Mutating a nanobody against a bacterial cyclophilin TM1367-like domain

The target was a bacterial cyclophilin TM1367-like domain-containing protein, possibly just one domain of it: MPHPIRITVDKIEIDAQLSDTPAALALWEALPIERTVNTWGHEFYFDIGIRIENSAEASDIVEVGDIAYWPPGSALCIFFGRTPASQGQEIRAASPVTVLGTLIDTPTDKLRRVRTGTSIRIESKDIILRDSF

The starting binder was a nanobody (VHH): QVQLVESGGGLVQAGGSLRLSCAASGFTSTILRMAWYRQAPGKEREWVAAIYSGDGSTRYADSVKGRFTISRDNAKNTVYLQMNSLKPEDTAVYYCNVYSLSRGFELEEYWGQGTQVTVSA

Modelled complex:
Amino acid sequence: MPHPIRITVDKIEIDAQLSDTPAALALWEALPIERTVNTWGHEFYFDIGIRIENSAEASDIVEVGDIAYWPPGSALCIFFGRTPASQGQEIRAASPVTVLGTLIDTPTDKLRRVRTGTSIRIESKDIILRDSF
Amino acid sequence: QVQLVESGGGLVQAGGSLRLSCAASGFTSTILRMAWYRQAPGKEREWVAAIYSGDGSTRYADSVKGRFTISRDNAKNTVYLQMNSLKPEDTAVYYCNVYSLSRGFELEEYWGQGTQVTVSA
């Protein structure tokens, strides 16, 4: 089952979903997370302080709106366009990443204006768990 | 200071072979990827091959797959490009490229000055 999350960066609120893979569940269980972003072309990345192994399906090619884990920095990445590693129309990470989820809608024009050092918060939307306890 | 020094370029007949080297020195940051790019006159620079530090995996552009091999000397922080079955369209300046992650958590990119490869018919 998908896990709904909210991402807030520079007062921009974005709904997203994490997948139900073991890697995505590791991120889900660590929420909420509050950090500051680094930018690299049309990508945010920031340390999340947890170690997740890349899956066999890890790739350096991703799509707009992908939320991915990047092992070298123990980092979460959010892609909203081309990066310095991209060739042609592709979106390419600096090295292989594991996709953990995706943004519901990607407000690319707003995200392009966000600068390195801007606060980001990621938190669960606990609607699904309401009656489980 | 970070330095990338390419060597091994030259003139070779079609069907021949060359081995390029790129010695990386002065890095205080974590090297993530070492790669080769090339630029022919009047063309945009294009990616050729990469080797990733994390798992040692390699990737190749379609135009060179099966003919070129990227490898790394673990002891020397040196990347190689073995180029076999060379064709005139492989003629270009070949550049070494490195992605690294600084201790300040910034992705960095470095380029060498390039080495000329010329393949005659």

The target site combined strand residues, including W40, Y45 and W70, with a helical turn at P71 to G73 and loops carrying D60, P84 and A94 to P96. The binder reached it through L32 in CDR1, Y52 in CDR2, framework W47, and Y99, L101, F105 and L107 in CDR3. Numbering runs sequentially along each chain, without an antibody scheme.

All complexes were modeled, and the binding outcomes are predictions drawn from them, not measurements. Each mutant was built on and compared with the incumbent, the best design up to that point. Mutations always refer to the binder.

The first mutant, S53T, changed a CDR2 serine that had no stable contact with the target. Computed binding went up, and it became the incumbent. The threonine made no stable contact either, so the interface does not explain the gain, though a β-branched side chain may have steadied the loop.

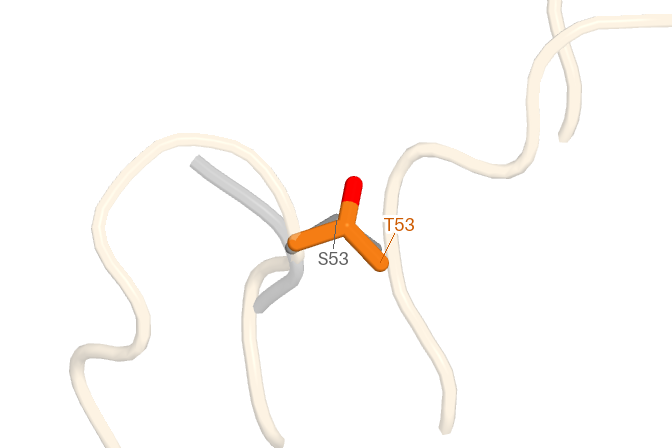
S53T, with no target residue near enough to draw; close-ups show the old side chain in gray, the new one in orange and target residues in blue. These views use one predicted model apiece and draw its polar contacts as dashes; some don't hold up in repeat predictions, and the text doesn't count them.

R33M/R59K replaced a CDR1 arginine that grazed target A94 and a CDR2 arginine with no lasting contact. The pair was predicted to be strongly deleterious and was dropped. M33 still grazed A94, and K59 even formed a salt bridge with target D60. These contacts do not account for the loss, but they show that a new salt bridge need not mean a better design.

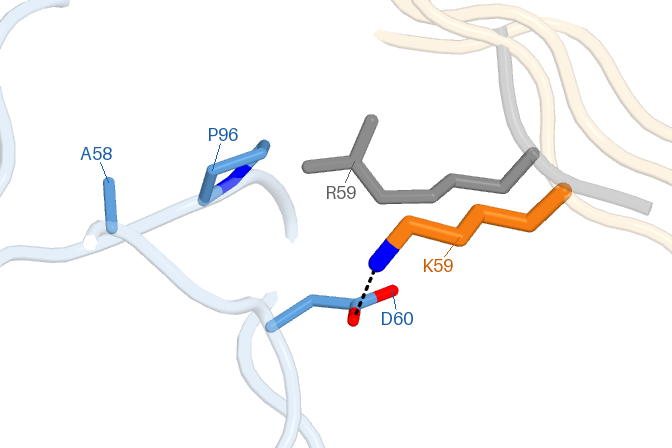
R59K beside target A58, D60 and P96.

F105H altered a CDR3 residue whose ring lay against target Y45, F46, D47 and G73 and whose backbone hydrogen-bonded to Y45. Computed binding went down sharply, and the incumbent stayed. The mutant could not be placed reliably on the target. Histidine is smaller and more polar than phenylalanine, and probably suited this patch poorly.

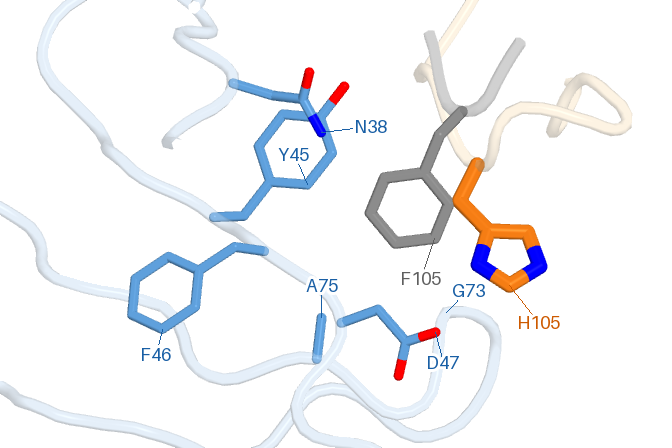
F105H with target Y45, F46, D47 and G73.

R59G/F105G removed both that ring and the side chain of the noncontacting R59. Computed binding went down, so neither was kept. G59 made no stable contact, while G105 only brushed target N38 and Y45 and lacked the backbone hydrogen bond. Lost ring packing is a plausible cause, although R59G may have contributed. The drop was milder than with histidine, suggesting that an ill-suited side chain can cost more than an absent one.

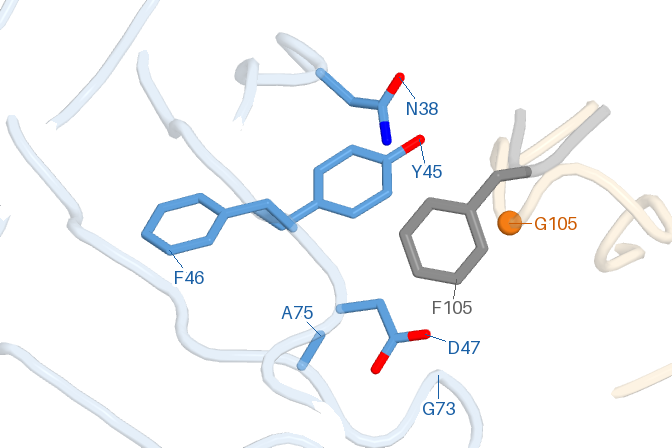
F105G with target N38, Y45, F46 and D47.

In L32I/R103P, the CDR1 leucine had rested against target W70 and P72, and the CDR3 arginine had no steady partner. This mutant was predicted to be strongly beneficial and became the incumbent, retaining S53T. I32 touched the same target residues and P103 engaged none, so the contacts leave the gain unexplained. Isoleucine may have fitted better, or proline may have stiffened CDR3 in a useful shape, but their effects could not be separated.

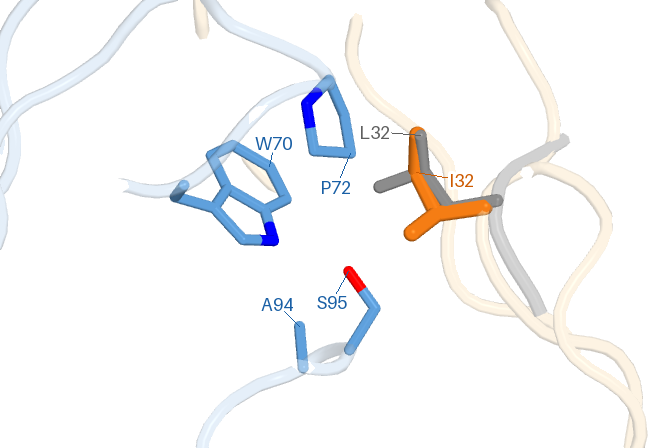
L32I near target W70, P72, A94 and S95.

I32L/G54D restored leucine at the position facing target W70 and P72, and put an acid in place of a noncontacting CDR2 glycine. The combination was predicted to be deleterious and was discarded. L32 kept the same partners, and D54 found none. The result fits a preference for isoleucine at 32, but the added charge or the loss of glycine's flexibility could equally have been responsible.

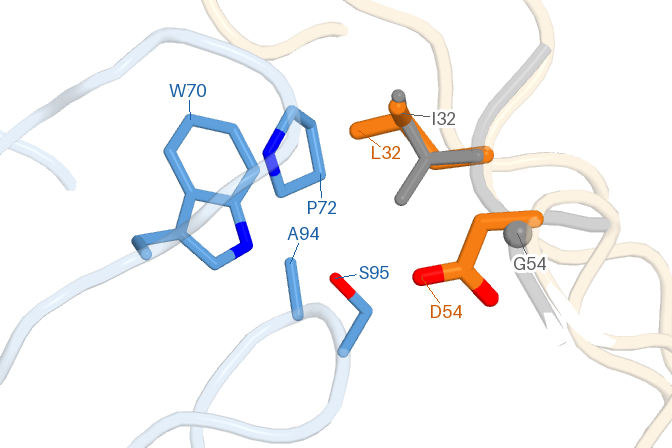
I32L/G54D, with target W70, P72, A94 and S95.

Y52T/F105Y changed two aromatic residues. Y52 had hydrogen-bonded to target D60 and covered S95 and P96, while F105 occupied its patch around target Y45. Computed binding went far down, leaving the incumbent in place. T52 scarcely reached S95 and P96. Y105 kept most of the ring packing and hydrogen-bonded to the backbone of target D47 and G73, but lost the backbone bond to Y45. Binder R45 gained a backbone hydrogen bond to target Q87, and binder R59 met target P96. The new contacts apparently did not make up for the losses, though neither mutation could be blamed alone.

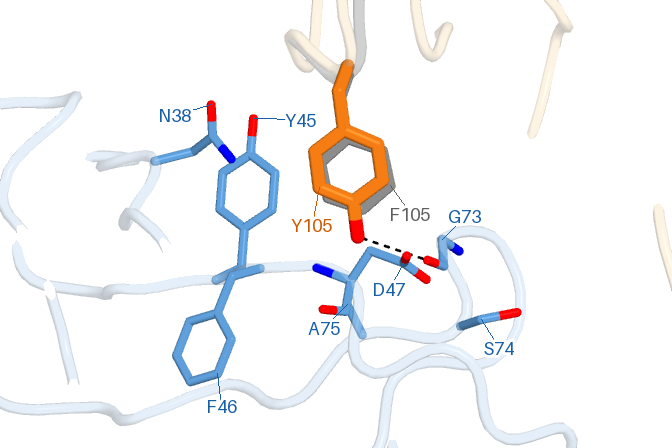
F105Y among target Y45, F46, D47, G73 and A75.

R33L/Y52I put aliphatic side chains in place of the arginine skimming target A94 and the tyrosine contacting target D60, S95 and P96. It was predicted to be highly deleterious and was not retained. The modeled binder adopted a different pose, with L33 against target P22 and L25 and I52 against target E29. Those contacts probably reflected a weakened hold on the original site more than a useful alternative.

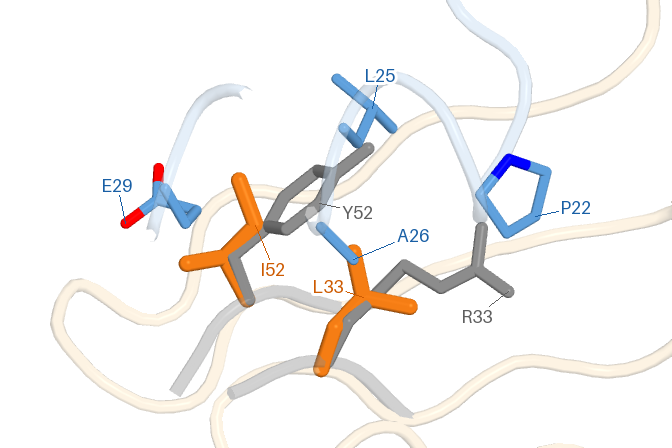
R33L/Y52I with the two binders superimposed, near target P22, L25, A26 and E29.

E106N/L107E changed neighbors in CDR3. E106 had only light contact with target Y45, whereas L107 nestled among target W40, Y45, W70 and A94 and made a backbone hydrogen bond to Y45. Computed binding went down steeply, and the mutant was set aside. No dependable pose emerged. Burying a carboxylate among aromatic rings is costly, which makes L107E the likelier cause, although it was not tested alone.

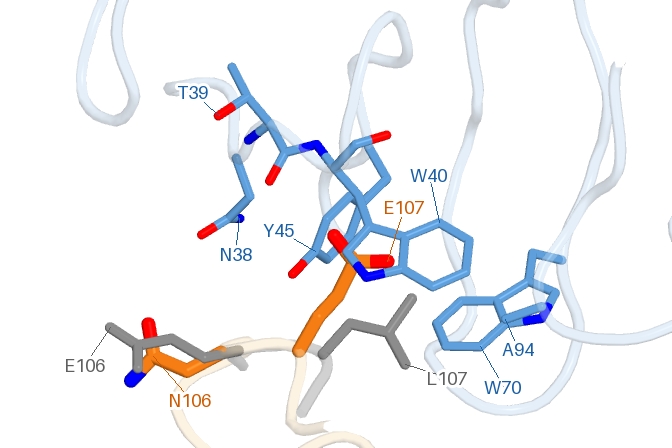
E106N/L107E overlaid on the incumbent's pose, with target W40, Y45, W70 and A94.

G54Y placed a large ring where the CDR2 glycine had no steady contact. It was predicted to be neutral, so the incumbent remained. Y54 lay against target P71 and P72. Aromatic rings often pack well against proline, but here any benefit may have been offset by constraining the loop.

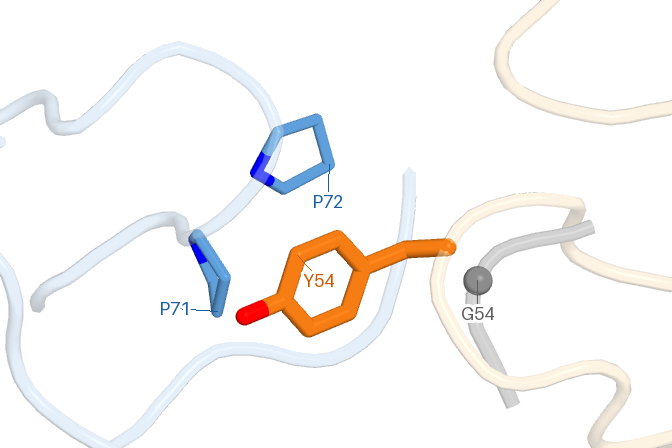
G54Y next to target P71 and P72.

Y99D/L101T altered two CDR3 residues, the tyrosine lying against target W40, A85 and A94 and the leucine against target W70. Computed binding went down by a wide margin, and both mutations were abandoned. The model gave no trustworthy placement for the binder. Small charged or polar side chains probably covered these tryptophans poorly and were costly to strip of water.

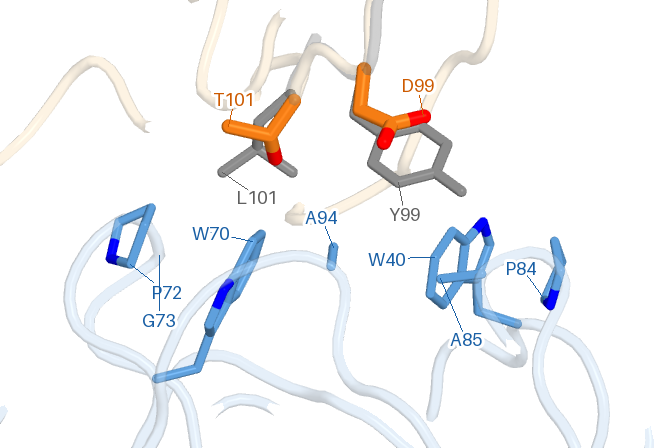
Y99D/L101T overlaid on the incumbent's pose, with target W40, W70, A85 and A94.

Y52N/L101N substituted asparagine for both the tyrosine at target D60, S95 and P96 and the leucine at target W70. This pair was predicted to be severely deleterious and was not carried forward. The binder's position was again uncertain. A short polar amide presumably replaced neither the ring's flat face nor the leucine's nonpolar bulk.

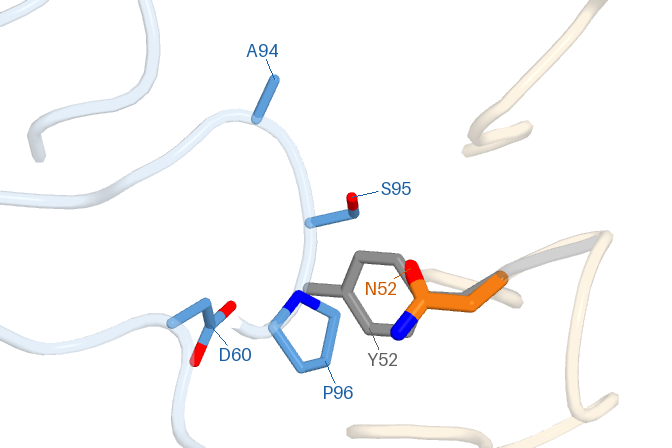
Y52N overlaid on the incumbent's pose, with target D60, A94, S95 and P96.

Y99S/L101Y shrank the residue facing target W40, A85 and A94 and enlarged the one facing target W70. Computed binding went down markedly, and the incumbent held. S99 had no stable contact, while Y101 spread across target W70, P72 and G73. Binder W47 and E109 gained contact with target R92 and W40, respectively. However, binder I32 lost target P72, and binder F105 lost both its packing and its hydrogen bond with target Y45. A gap at 99, crowding at 101, or both may have shifted the neighboring residues.

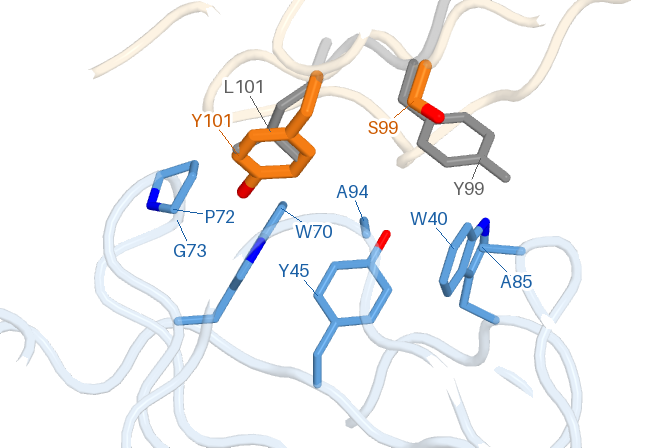
Y99S/L101Y with target W40, Y45, W70, P72 and A94.

Y52N was then tried alone, replacing the ring that bonded to target D60 and covered S95 and P96. It was predicted to be deleterious and was dropped. N52 retained contact only with P96, so the cost could have come from lost packing or the lost hydrogen bond. The penalty was smaller than for Y52N/L101N, implying that L101N had added harm of its own.

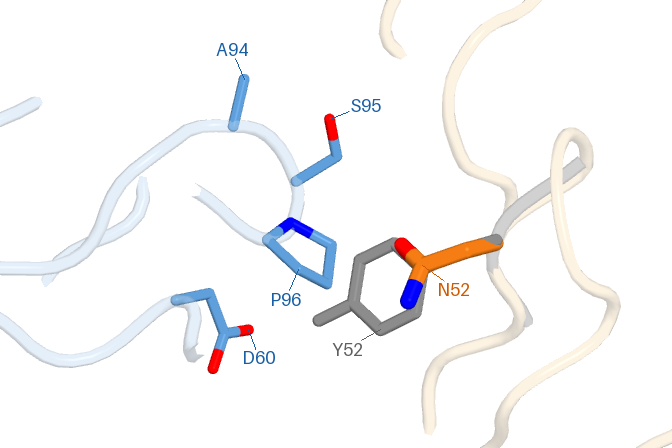
Y52N with target D60, A94, S95 and P96.

G54Y/Y99I combined a ring at the noncontacting glycine with a branched aliphatic replacement for the tyrosine at target W40, A85 and A94. Computed binding went up, and this mutant became the incumbent. Y54 again met target P71 and P72, while I99 kept W40 and A94. Binder I32 now reached target A94, and binder E109 both touched and hydrogen-bonded to target W40. Because G54Y alone had been neutral, Y99I probably drove the gain, by itself or in concert with Y54. A compact nonpolar side chain may have kept W40 covered while letting its neighbors settle closer.

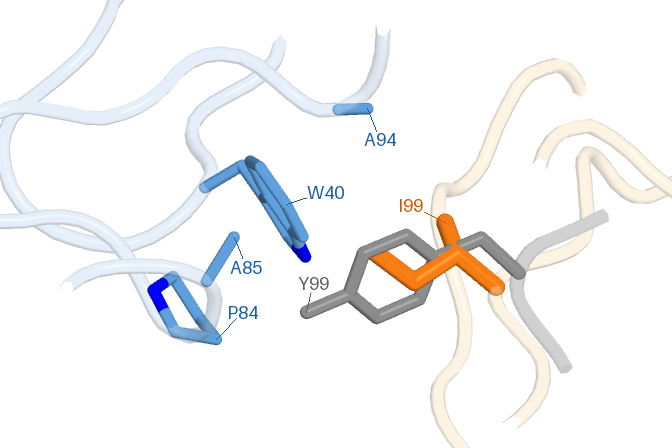
Y99I with target W40, P84, A85 and A94.

Y52F removed only the hydroxyl from the tyrosine that hydrogen-bonded to target D60 and lay over S95 and P96. Computed binding was essentially unchanged, and the tyrosine was kept. F52 preserved the packing without the hydrogen bond. Set beside Y52N, this suggests that the ring mattered more than the bond to D60.

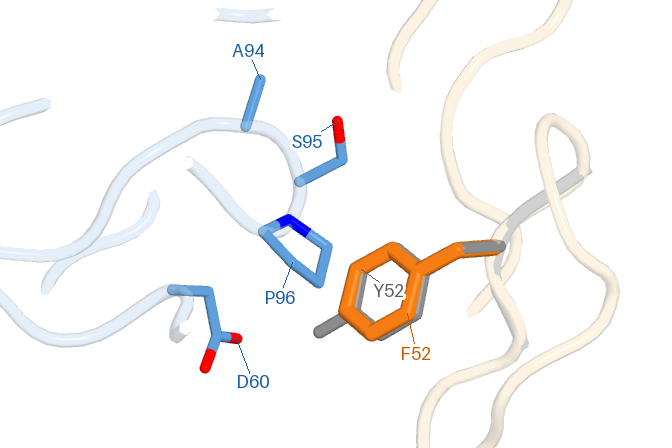
Y52F with target D60, A94, S95 and P96.

E109I replaced the CDR3 glutamate that hydrogen-bonded to target W40 and leaned against W40 and P84. The mutation was predicted to be neutral and was not adopted. I109 touched only P84, binder I32 lost target A94, and binder R33 came near the like-charged target R92. The contacts do not explain why these changes cost so little, but the bond to W40 appeared dispensable.

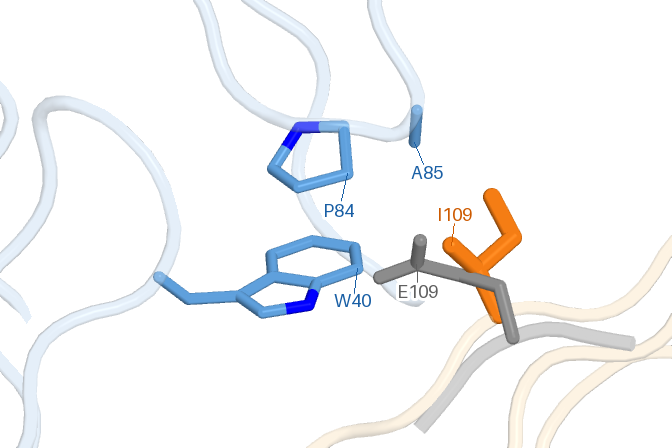
E109I with target W40, P84 and A85.

The best design overall was L32I/S53T/G54Y/Y99I/R103P, with computed binding far above that of the start: QVQLVESGGGLVQAGGSLRLSCAASGFTSTIIRMAWYRQAPGKEREWVAAIYTYDGSTRYADSVKGRFTISRDNAKNTVYLQMNSLKPEDTAVYYCNVISLSPGFELEEYWGQGTQVTVSA

Its interface was modeled with confidence. In that model, the unmutated binder R59 also formed a salt bridge with target D60 and a hydrogen bond to the backbone of target A58.

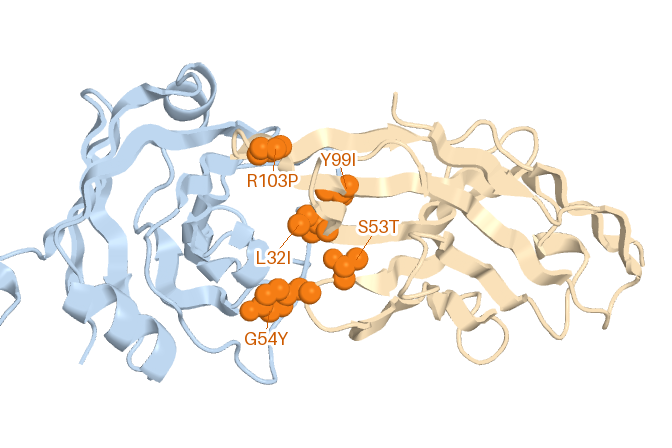
The whole final complex, with the target in pale blue, the binder in pale orange and side chains that differ from the start as orange spheres.

For this target, the predictions favor nonpolar coverage of W40, Y45, W70 and A94. On the binder, that means phenylalanine at 105 and leucine at 107, both with backbone hydrogen bonds to target Y45, together with leucine at 101 and a compact hydrophobe such as isoleucine at 99. Position 52 is best served by an aromatic ring over target S95 and P96, with the hydroxyl optional. Isoleucine at 32 and proline at 103 are favored as a pair, as is threonine at 53 on its own, while 54 tolerates tyrosine and 109 tolerates isoleucine.

The predictions disfavor histidine at 105, nonaromatic residues at 52, and small polar or charged residues at 99, 101 and 107, although much of that evidence came from double mutants. Both mutants that replaced R33 also fared poorly, so keeping it is the cautious choice. Extra polar contacts were an unreliable guide, and are not worth pursuing at the expense of the central packing.